Engineer: What surface does this minibinder cover on Clostridium botulinum MinC, a probable septum site-determining protein?

Target: MHKDGVLIKGNREGINATIDMEKFASFEDMLNMLIKKLSKGKHFYKGTTLILNVNLSLIKKNDIKKLKESLLNEIELNEIIFEQLEQESNIQTKIFNGVYEGKTKFIRRTVRSGQCLNYPGNIVIIGDVNSGAEVHAAGNIIVLGSLKGSVNAGNTGNKKSIIAAFLLEPEILKIADVITISPDGLDKPRYPEIAKVKDGTIIVEPYLANKYI

Starting binder: MKELIFEVELPNGDADRAQRYADYLADNVHRYFGAEDPEESRRYLRIELLPGDRLRFTFNQDGRSEEEIRSIAAFFGDIAAAAASDSEFEDD

The predicted pose of the binder on its target:
């Protein structure tokens, strides 16, 4: 959830706003933030439909009317549709979470030359990925040991996916549509490394603990 | 030689999965520190499963900076914690 409690996604078909009422001290504080954010794109959203995803049990009936009136006056929307926000009931500690959304599969073996793994989530290999091996994932790829083969993270187009390994010496790194082949000039790693997309290229940097938890 | 100690909590962790991960490291860590002899793994890292679902990592610094060891500890620790949690596993 967005840290200020309002997440707005817009396209040419409409606006979706997701509101976390627990981030606000009052209804009025939430409404002011919502108006502030929508006003930034007012010119692009005029005459569109706003879909408002919120836990309706936390909003009084009179406040719903006030919200409608304020938004229609300020933003010139065509329609406002309220949808009940389904809150995650079991917020657990996410112990290992780079840029991840989805299930993680742990594989306790080495991936050998000629072998090819594919998983529609994140993959953590407790072992090595040898030269000539391939690992493909829709999300992140984490290798405990040596990564010498070819890996393809975020293969559904998710550029936020990462690749990490203790020894990162790959044949090919691919994250979404960005590829790097056998990076030149790397010193022998003295620490685990993480690969990620920055400014349209793959960069490699030292692994940093708890950055995304 | 200087030793650096890190502890990782395994809340709601599967102790059996944490132990299997520790055993793998005990047999293989020498390779990640540049040694060929598997009997040297204990020189670089000792792992102890402690009461209260905690792992203690004792690293031999072996010429690395504290920042490098903290990175290694974070990486190994994050994987240990994730392995112990409720995740999908494919057994070898």
């Amino acid at each position: 959830m967005h840290k200020d409690g309002v997440l707005i996604k817009g396209n040419r078909e409409g606006i979706n706003a997701t509101i976390d009422m627990e981030k606000f001290a009052s209804f009025e504080d939430m409404l002011n933030m919502l108006i502030k954010k929508l006003s930034k794109g007012k010119h692009f959203y005029k005459g569109t439909t706003l879909i408002l995803n919120v836990n309706l049990s936390l909003i009084k009936k009179n406040d719903i009317k006030k919200l409608k009136e304020s938004l229609l006056n300020e933003i010139e929307l065509n329609e406002i549709i309220f949808e009940q926000l389904e809150q995650e009931s079991n917020i657990q500690t996410k112990i290992f979470n780079g840029v991840y959304e989805g299930k993680t599969k742990f594989i306790r073996r080495t991936v050998r030359s000629g072998q090819c793994l594919n998983y529609p989530g994140n993959i953590v290999i407790i072992g090595d990925v040898n030269s000539g091996a391939e690992v493909h994932a829709a999300g992140n790829i984490i290798v405990l040991g040596s990564l010498k083969g070819s890996v393809n993270a975020g293969n559904t187009g998710n550029k936020k996916s990462i690749i990490a390994a203790f020894l990162l010496e790959p044949e090919i790194l691919k994250i979404a549509d960005v590829i790097t082949i056998s990076p030149d000039g790397l010193d022998k790693p003295r620490y685990p490394e993480i690969a990620k997309v920055k400014d349209g290229t793959i960069i490699v940097e030292p692994y940093l603990a708890n950055k995304y938890i | 030689m200087k030793e650096l100690i890190f502890e990782v909590e395994l809340p709601n962790g599967d102790a059996d999965r944490a132990q299997r991960y520790a055993d793998y490291l005990a047999d293989n860590v020498h390779r990640y520190f540049g040694a060929e002899d598997p009997e040297e793994s204990r020189r670089y890292l000792r792992i102890e499963l402690l009461p209260g679902d905690r792992l203690r990592f004792t690293f031999n610094q072996d010429g690395r900076s504290e920042e490098e060891i903290r990175s290694i500890a974070a990486f190994f620790g994050d994987i240990a914690a994730a392995a112990a949690s409720d995740s999908e596993f494919e057994d070898d």

Analyst: It covers a hydrophobic face around target I142, L144, F166 and Y207, and pairs with the strand carrying T104 and F106. All structures and binding outcomes here are computed, not measured.

Engineer: What about E9->N + Y21->F + D86->N? Only Y21 has steady contacts, with target I126 and L144.

Analyst: A predicted gain, and all three carry forward. The binder shifts, F21 keeps target L144, and N86 forms a backbone hydrogen bond with target T104. Added strand pairing may help, though no edit is isolated.

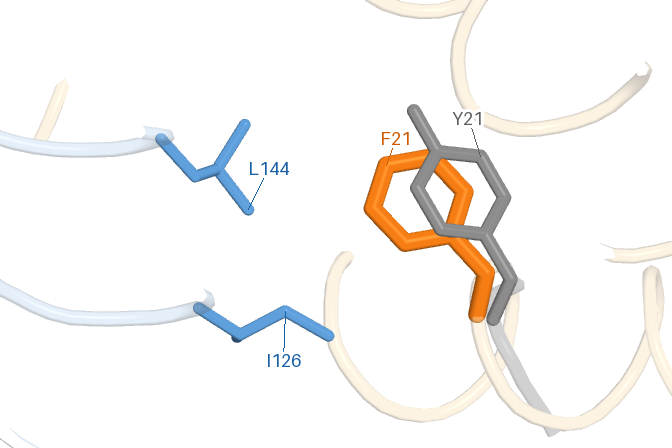
Y21->F is shown with the old side chain gray, the new orange, and target I126 and L144 blue. Here and below, any dashes link polar atoms that lie close in one sampled model; the description keeps to bonds found in a majority of the models.

Engineer: And E66->N + I72->D + A83->F? In order, these touch target Q92, F166 with P192, and F106.

Analyst: Predicted affinity is lower than for the best design so far. F83 keeps its partner, but N66 loses its own and D72 leaves target F166. Charge probably suits that hydrophobic patch poorly.

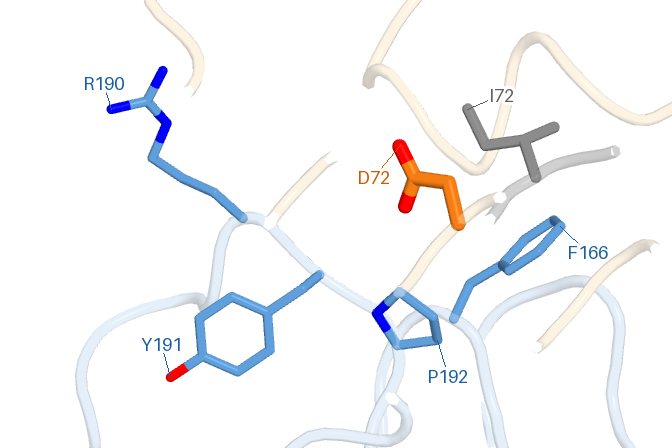
I72->D is shown with target F166, Y191 and P192.

Engineer: Y32->W + R70->E + F75->M? Y32 and F75 sit against target L144 and F166, and R70 near target K94.

Analyst: Predicted binding is about level, so these are dropped. E70 forms a salt bridge with target K94, while W32 and M75 stay on the hydrophobic face. Gains and losses may cancel.

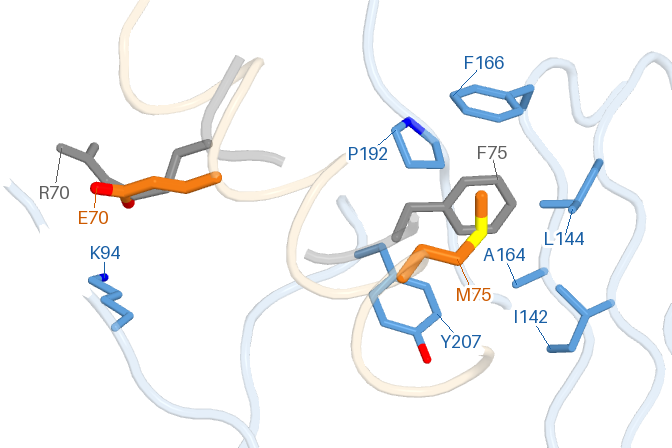
F75->M and R70->E are shown with target K94, L144 and F166.

Engineer: V8->F + R31->N + S85->V? V8 rests on target F96; the others just graze the target.

Analyst: Again, little predicted change. F8 and N31 have no stable partners, and V85 brushes target G98. New contacts elsewhere may compensate.

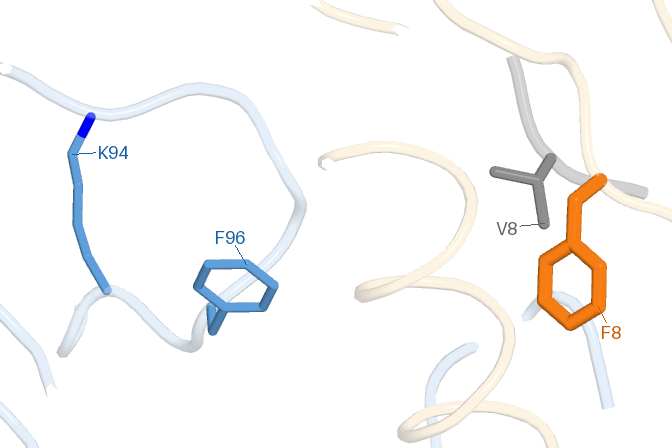
V8->F is shown with target K94 and F96.

Engineer: How about I5->V + R64->Y + E90->D? I5 pairs with target N90 and Q92, R64 lies against target R190, and E90 salt-bridges target K105.

Analyst: A large predicted loss. Y64 keeps its partner, but D90 lacks the salt bridge and V5 loses the pairing. Displacement of the binder's first strand may contribute.

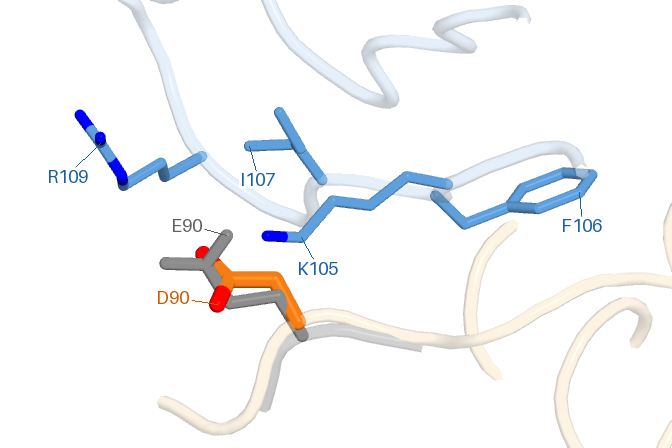
E90->D is shown with target K105, F106 and I107.

Engineer: R70->K + N86->S + E88->W? R70 hydrogen-bonds to target Q92, N86 and E88 pair with the target's T104 strand, and E88 salt-bridges target K103.

Analyst: This candidate is probably a poorer predicted binder. K70 disengages, while S86 and W88 touch the strand without their backbone bonds, suggesting that packing cannot replace pairing here.

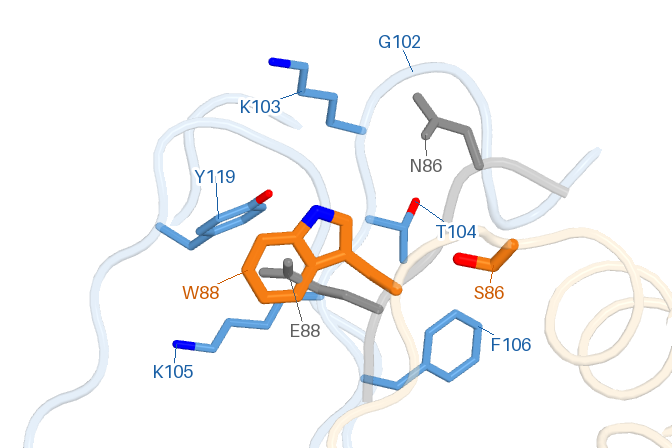
E88->W and N86->S are shown with target K103, T104 and F106.

Engineer: What does Y24->W do alone? In helix 1, Y24 contacts target I126 and L144.

Analyst: It is predicted to stabilize the complex and is kept. W24 holds both contacts and reaches target R108, so the larger ring plausibly covers more surface.

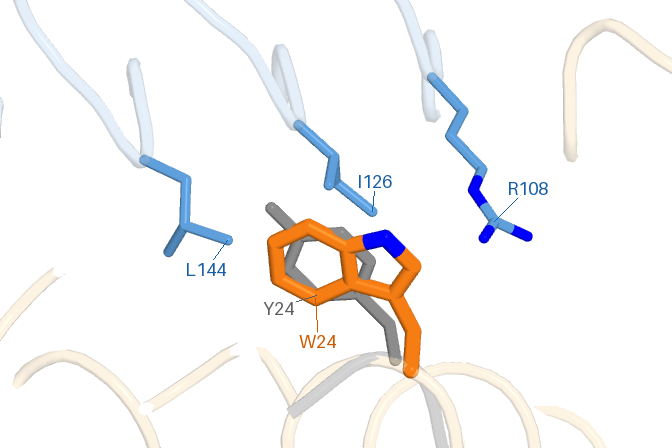
Y24->W is shown with target R108, I126 and L144.

Engineer: And Y32->F, where the same helix meets target L144 and F166?

Analyst: Predicted affinity is essentially unchanged, and Y32 stays. F32 touches both residues, suggesting the hydroxyl is dispensable.

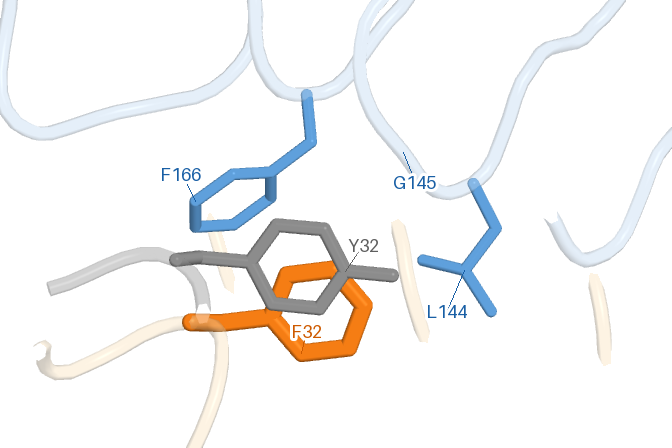
Y32->F is shown with target L144, G145 and F166.

Engineer: N9->Q + N12->S + D78->A? The asparagines make little or no contact; D78, in helix 3, hydrogen-bonds to target Y207.

Analyst: It is predicted to bind far worse. Q9 and S12 lack partners, and A78 meets target F96 as the binder shifts. Alanine cannot make that hydrogen bond, a possible cause.

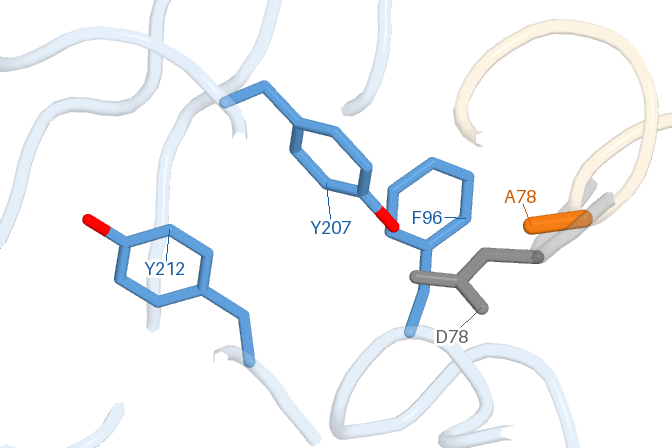
D78->A is shown with target F96 and Y207.

Engineer: F6->Y + G52->Q + S87->M? F6 grazes target Q92, G52 has no partner, and S87 sits against target T104 and F106.

Analyst: Predicted affinity is much lower. Y6 reaches target Y212 and M87 adds target K103, but binder N86 loses its pairing. Bulk at 87 may disturb the strand.

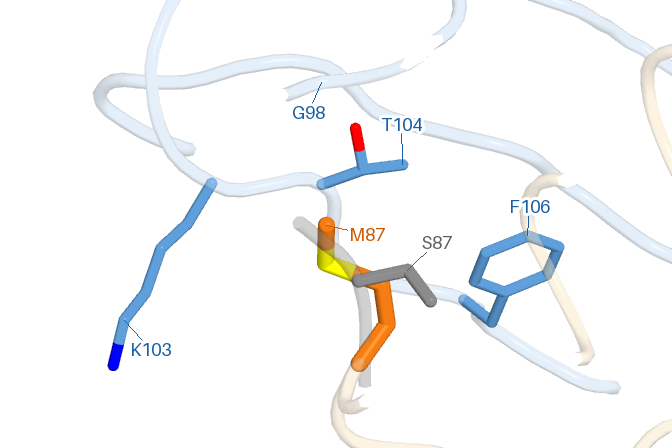
S87->M is shown with target K103, T104 and F106.

Engineer: What about A82->L, where helix 3 touches target V99?

Analyst: The prediction is about even, so it is set aside. L82 reaches target F96, but binder F21 leaves target L144, perhaps an equal trade.

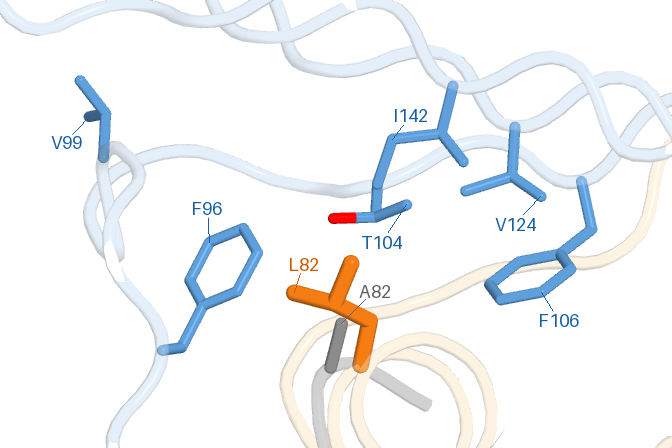
A82->L is shown with target F96, V99 and F106.

Engineer: N9->E + Y32->R + N86->D? N9 skims target Q92, Y32 covers target L144 and F166, and N86 pairs with target T104.

Analyst: This is a far poorer predicted binder. E9 is unengaged, D86 stays paired, and R32 salt-bridges target D128. However, binder positions 21, 24 and 32 all lose target L144, which likely outweighs the bridge.

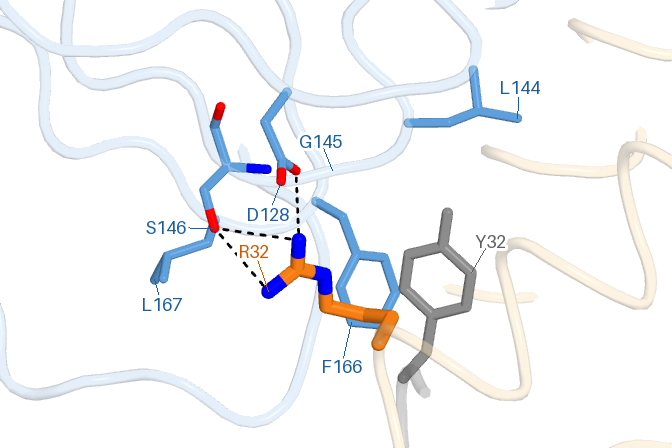
Y32->R is shown with target D128, L144 and F166.

Engineer: F6->E + A81->L + A82->L? F6 brushes target Q92, A81 has no partner, and A82 meets target V99.

Analyst: A slight predicted gain makes this the best design so far. E6 salt-bridges target K94, L81 contacts target K94 and F96, and L82 reaches target Y100, F106 and I213. Since L82 alone is neutral, the benefit presumably involves the other edits.

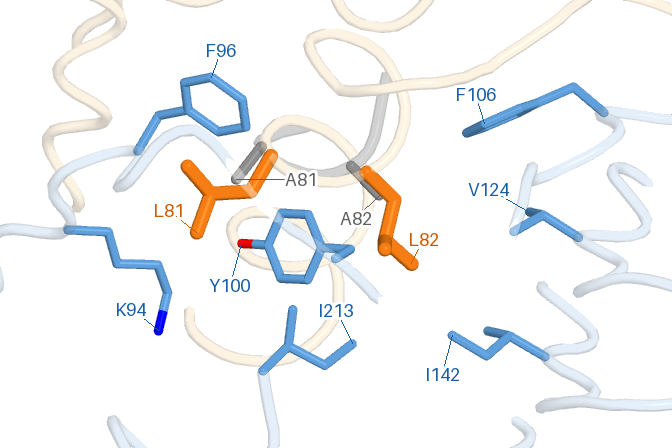
A82->L and A81->L are shown with target K94, F96, Y100 and F106.

Engineer: R70->T + I72->F + E88->K? R70 bonds to the target's S89 backbone, I72 contacts target F166 and P192, and E88 salt-bridges target K103.

Analyst: These are predicted to destabilize the complex greatly. F72 keeps its partners and T70 has none. K88 retains its backbone pairing but puts positive charge beside target K103, a plausible penalty.

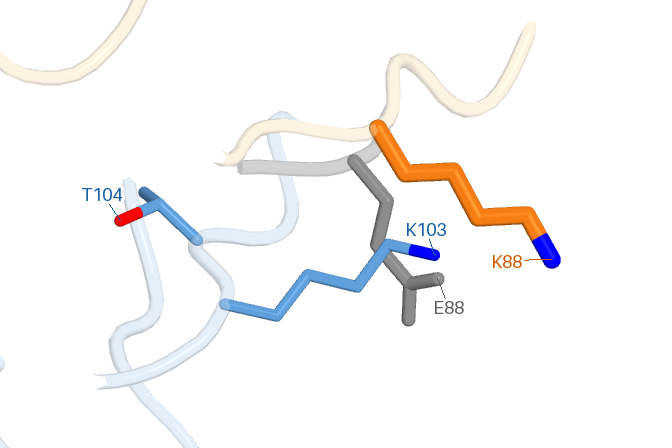
E88->K is shown with target K103 and T104.

Engineer: Y32->I + N86->Q + E88->L? Y32 lies on target L144 and F166, the others along target K103 and T104.

Analyst: The predicted loss is large. No reliable bound arrangement emerges, so contacts cannot explain it.

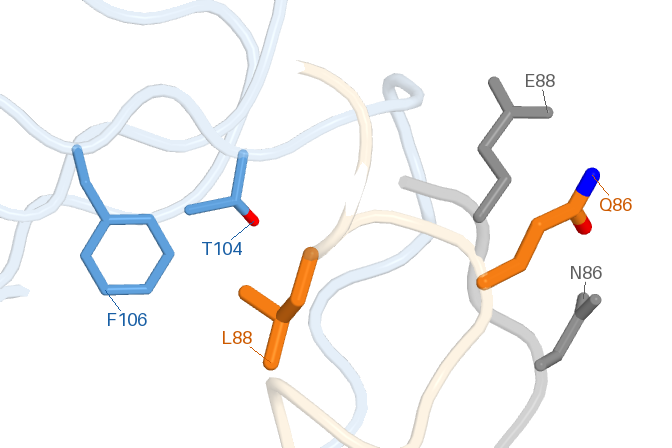
E88->L and N86->Q are shown with target T104 and F106.

Engineer: W24->I + F76->D + D78->N? W24 and F76 both touch target L144, and D78 bonds to target K94 and Y207.

Analyst: This candidate is predicted to bind much worse. I24 keeps only target I126, D76 disengages, and N78 holds target Y207 but loses the salt bridge to K94. Stripping hydrophobic cover probably contributes.

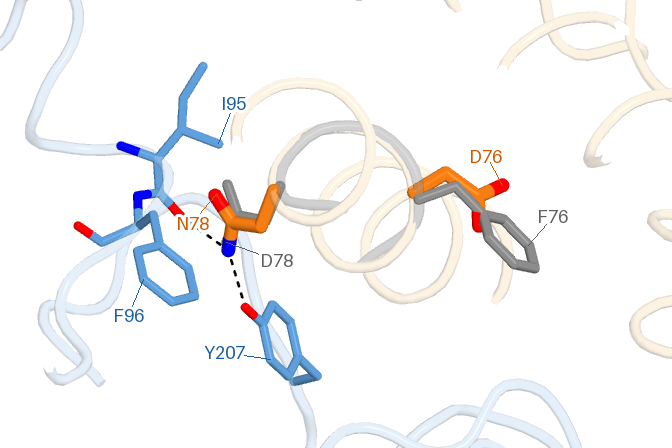
D78->N and F76->D are shown with target I95, F96 and Y207.

Engineer: Which design is best overall?

Analyst: The one carrying F6->E + E9->N + Y21->F + Y24->W + A81->L + A82->L + D86->N. It is predicted to bind far better than the start, with a confidently modelled interface.

Final binder: MKELIEEVNLPNGDADRAQRFADWLADNVHRYFGAEDPEESRRYLRIELLPGDRLRFTFNQDGRSEEEIRSIAAFFGDIALLAASNSEFEDD

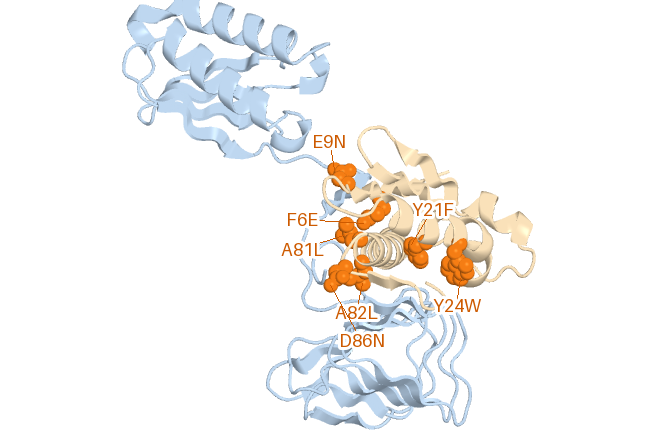
The final complex has the target pale blue, the binder pale orange, and changed side chains as orange spheres.

Engineer: So what does this target want?

Analyst: The predictions favor hydrophobic cover over target I126, I142, L144, F166 and P192, supplied by binder F21, W24, an aromatic at 32, I72, F75, F76 and I79. Only W24 shows a predicted gain in isolation. Binder L81 and L82 extend that cover toward target F96 and F106.

They also favor two stretches of backbone pairing: binder I5, E7 and N9 along target N90 to F96, and binder N86, E88 and E90 along target T104 to F106. Acids at binder 6, 78 and 88 complement target K94 and K103.

The warnings come from combined edits, so they are tentative: avoid charge at binder 32, 72 and 76, bulk at 87, and removing the acids at 78 and 88.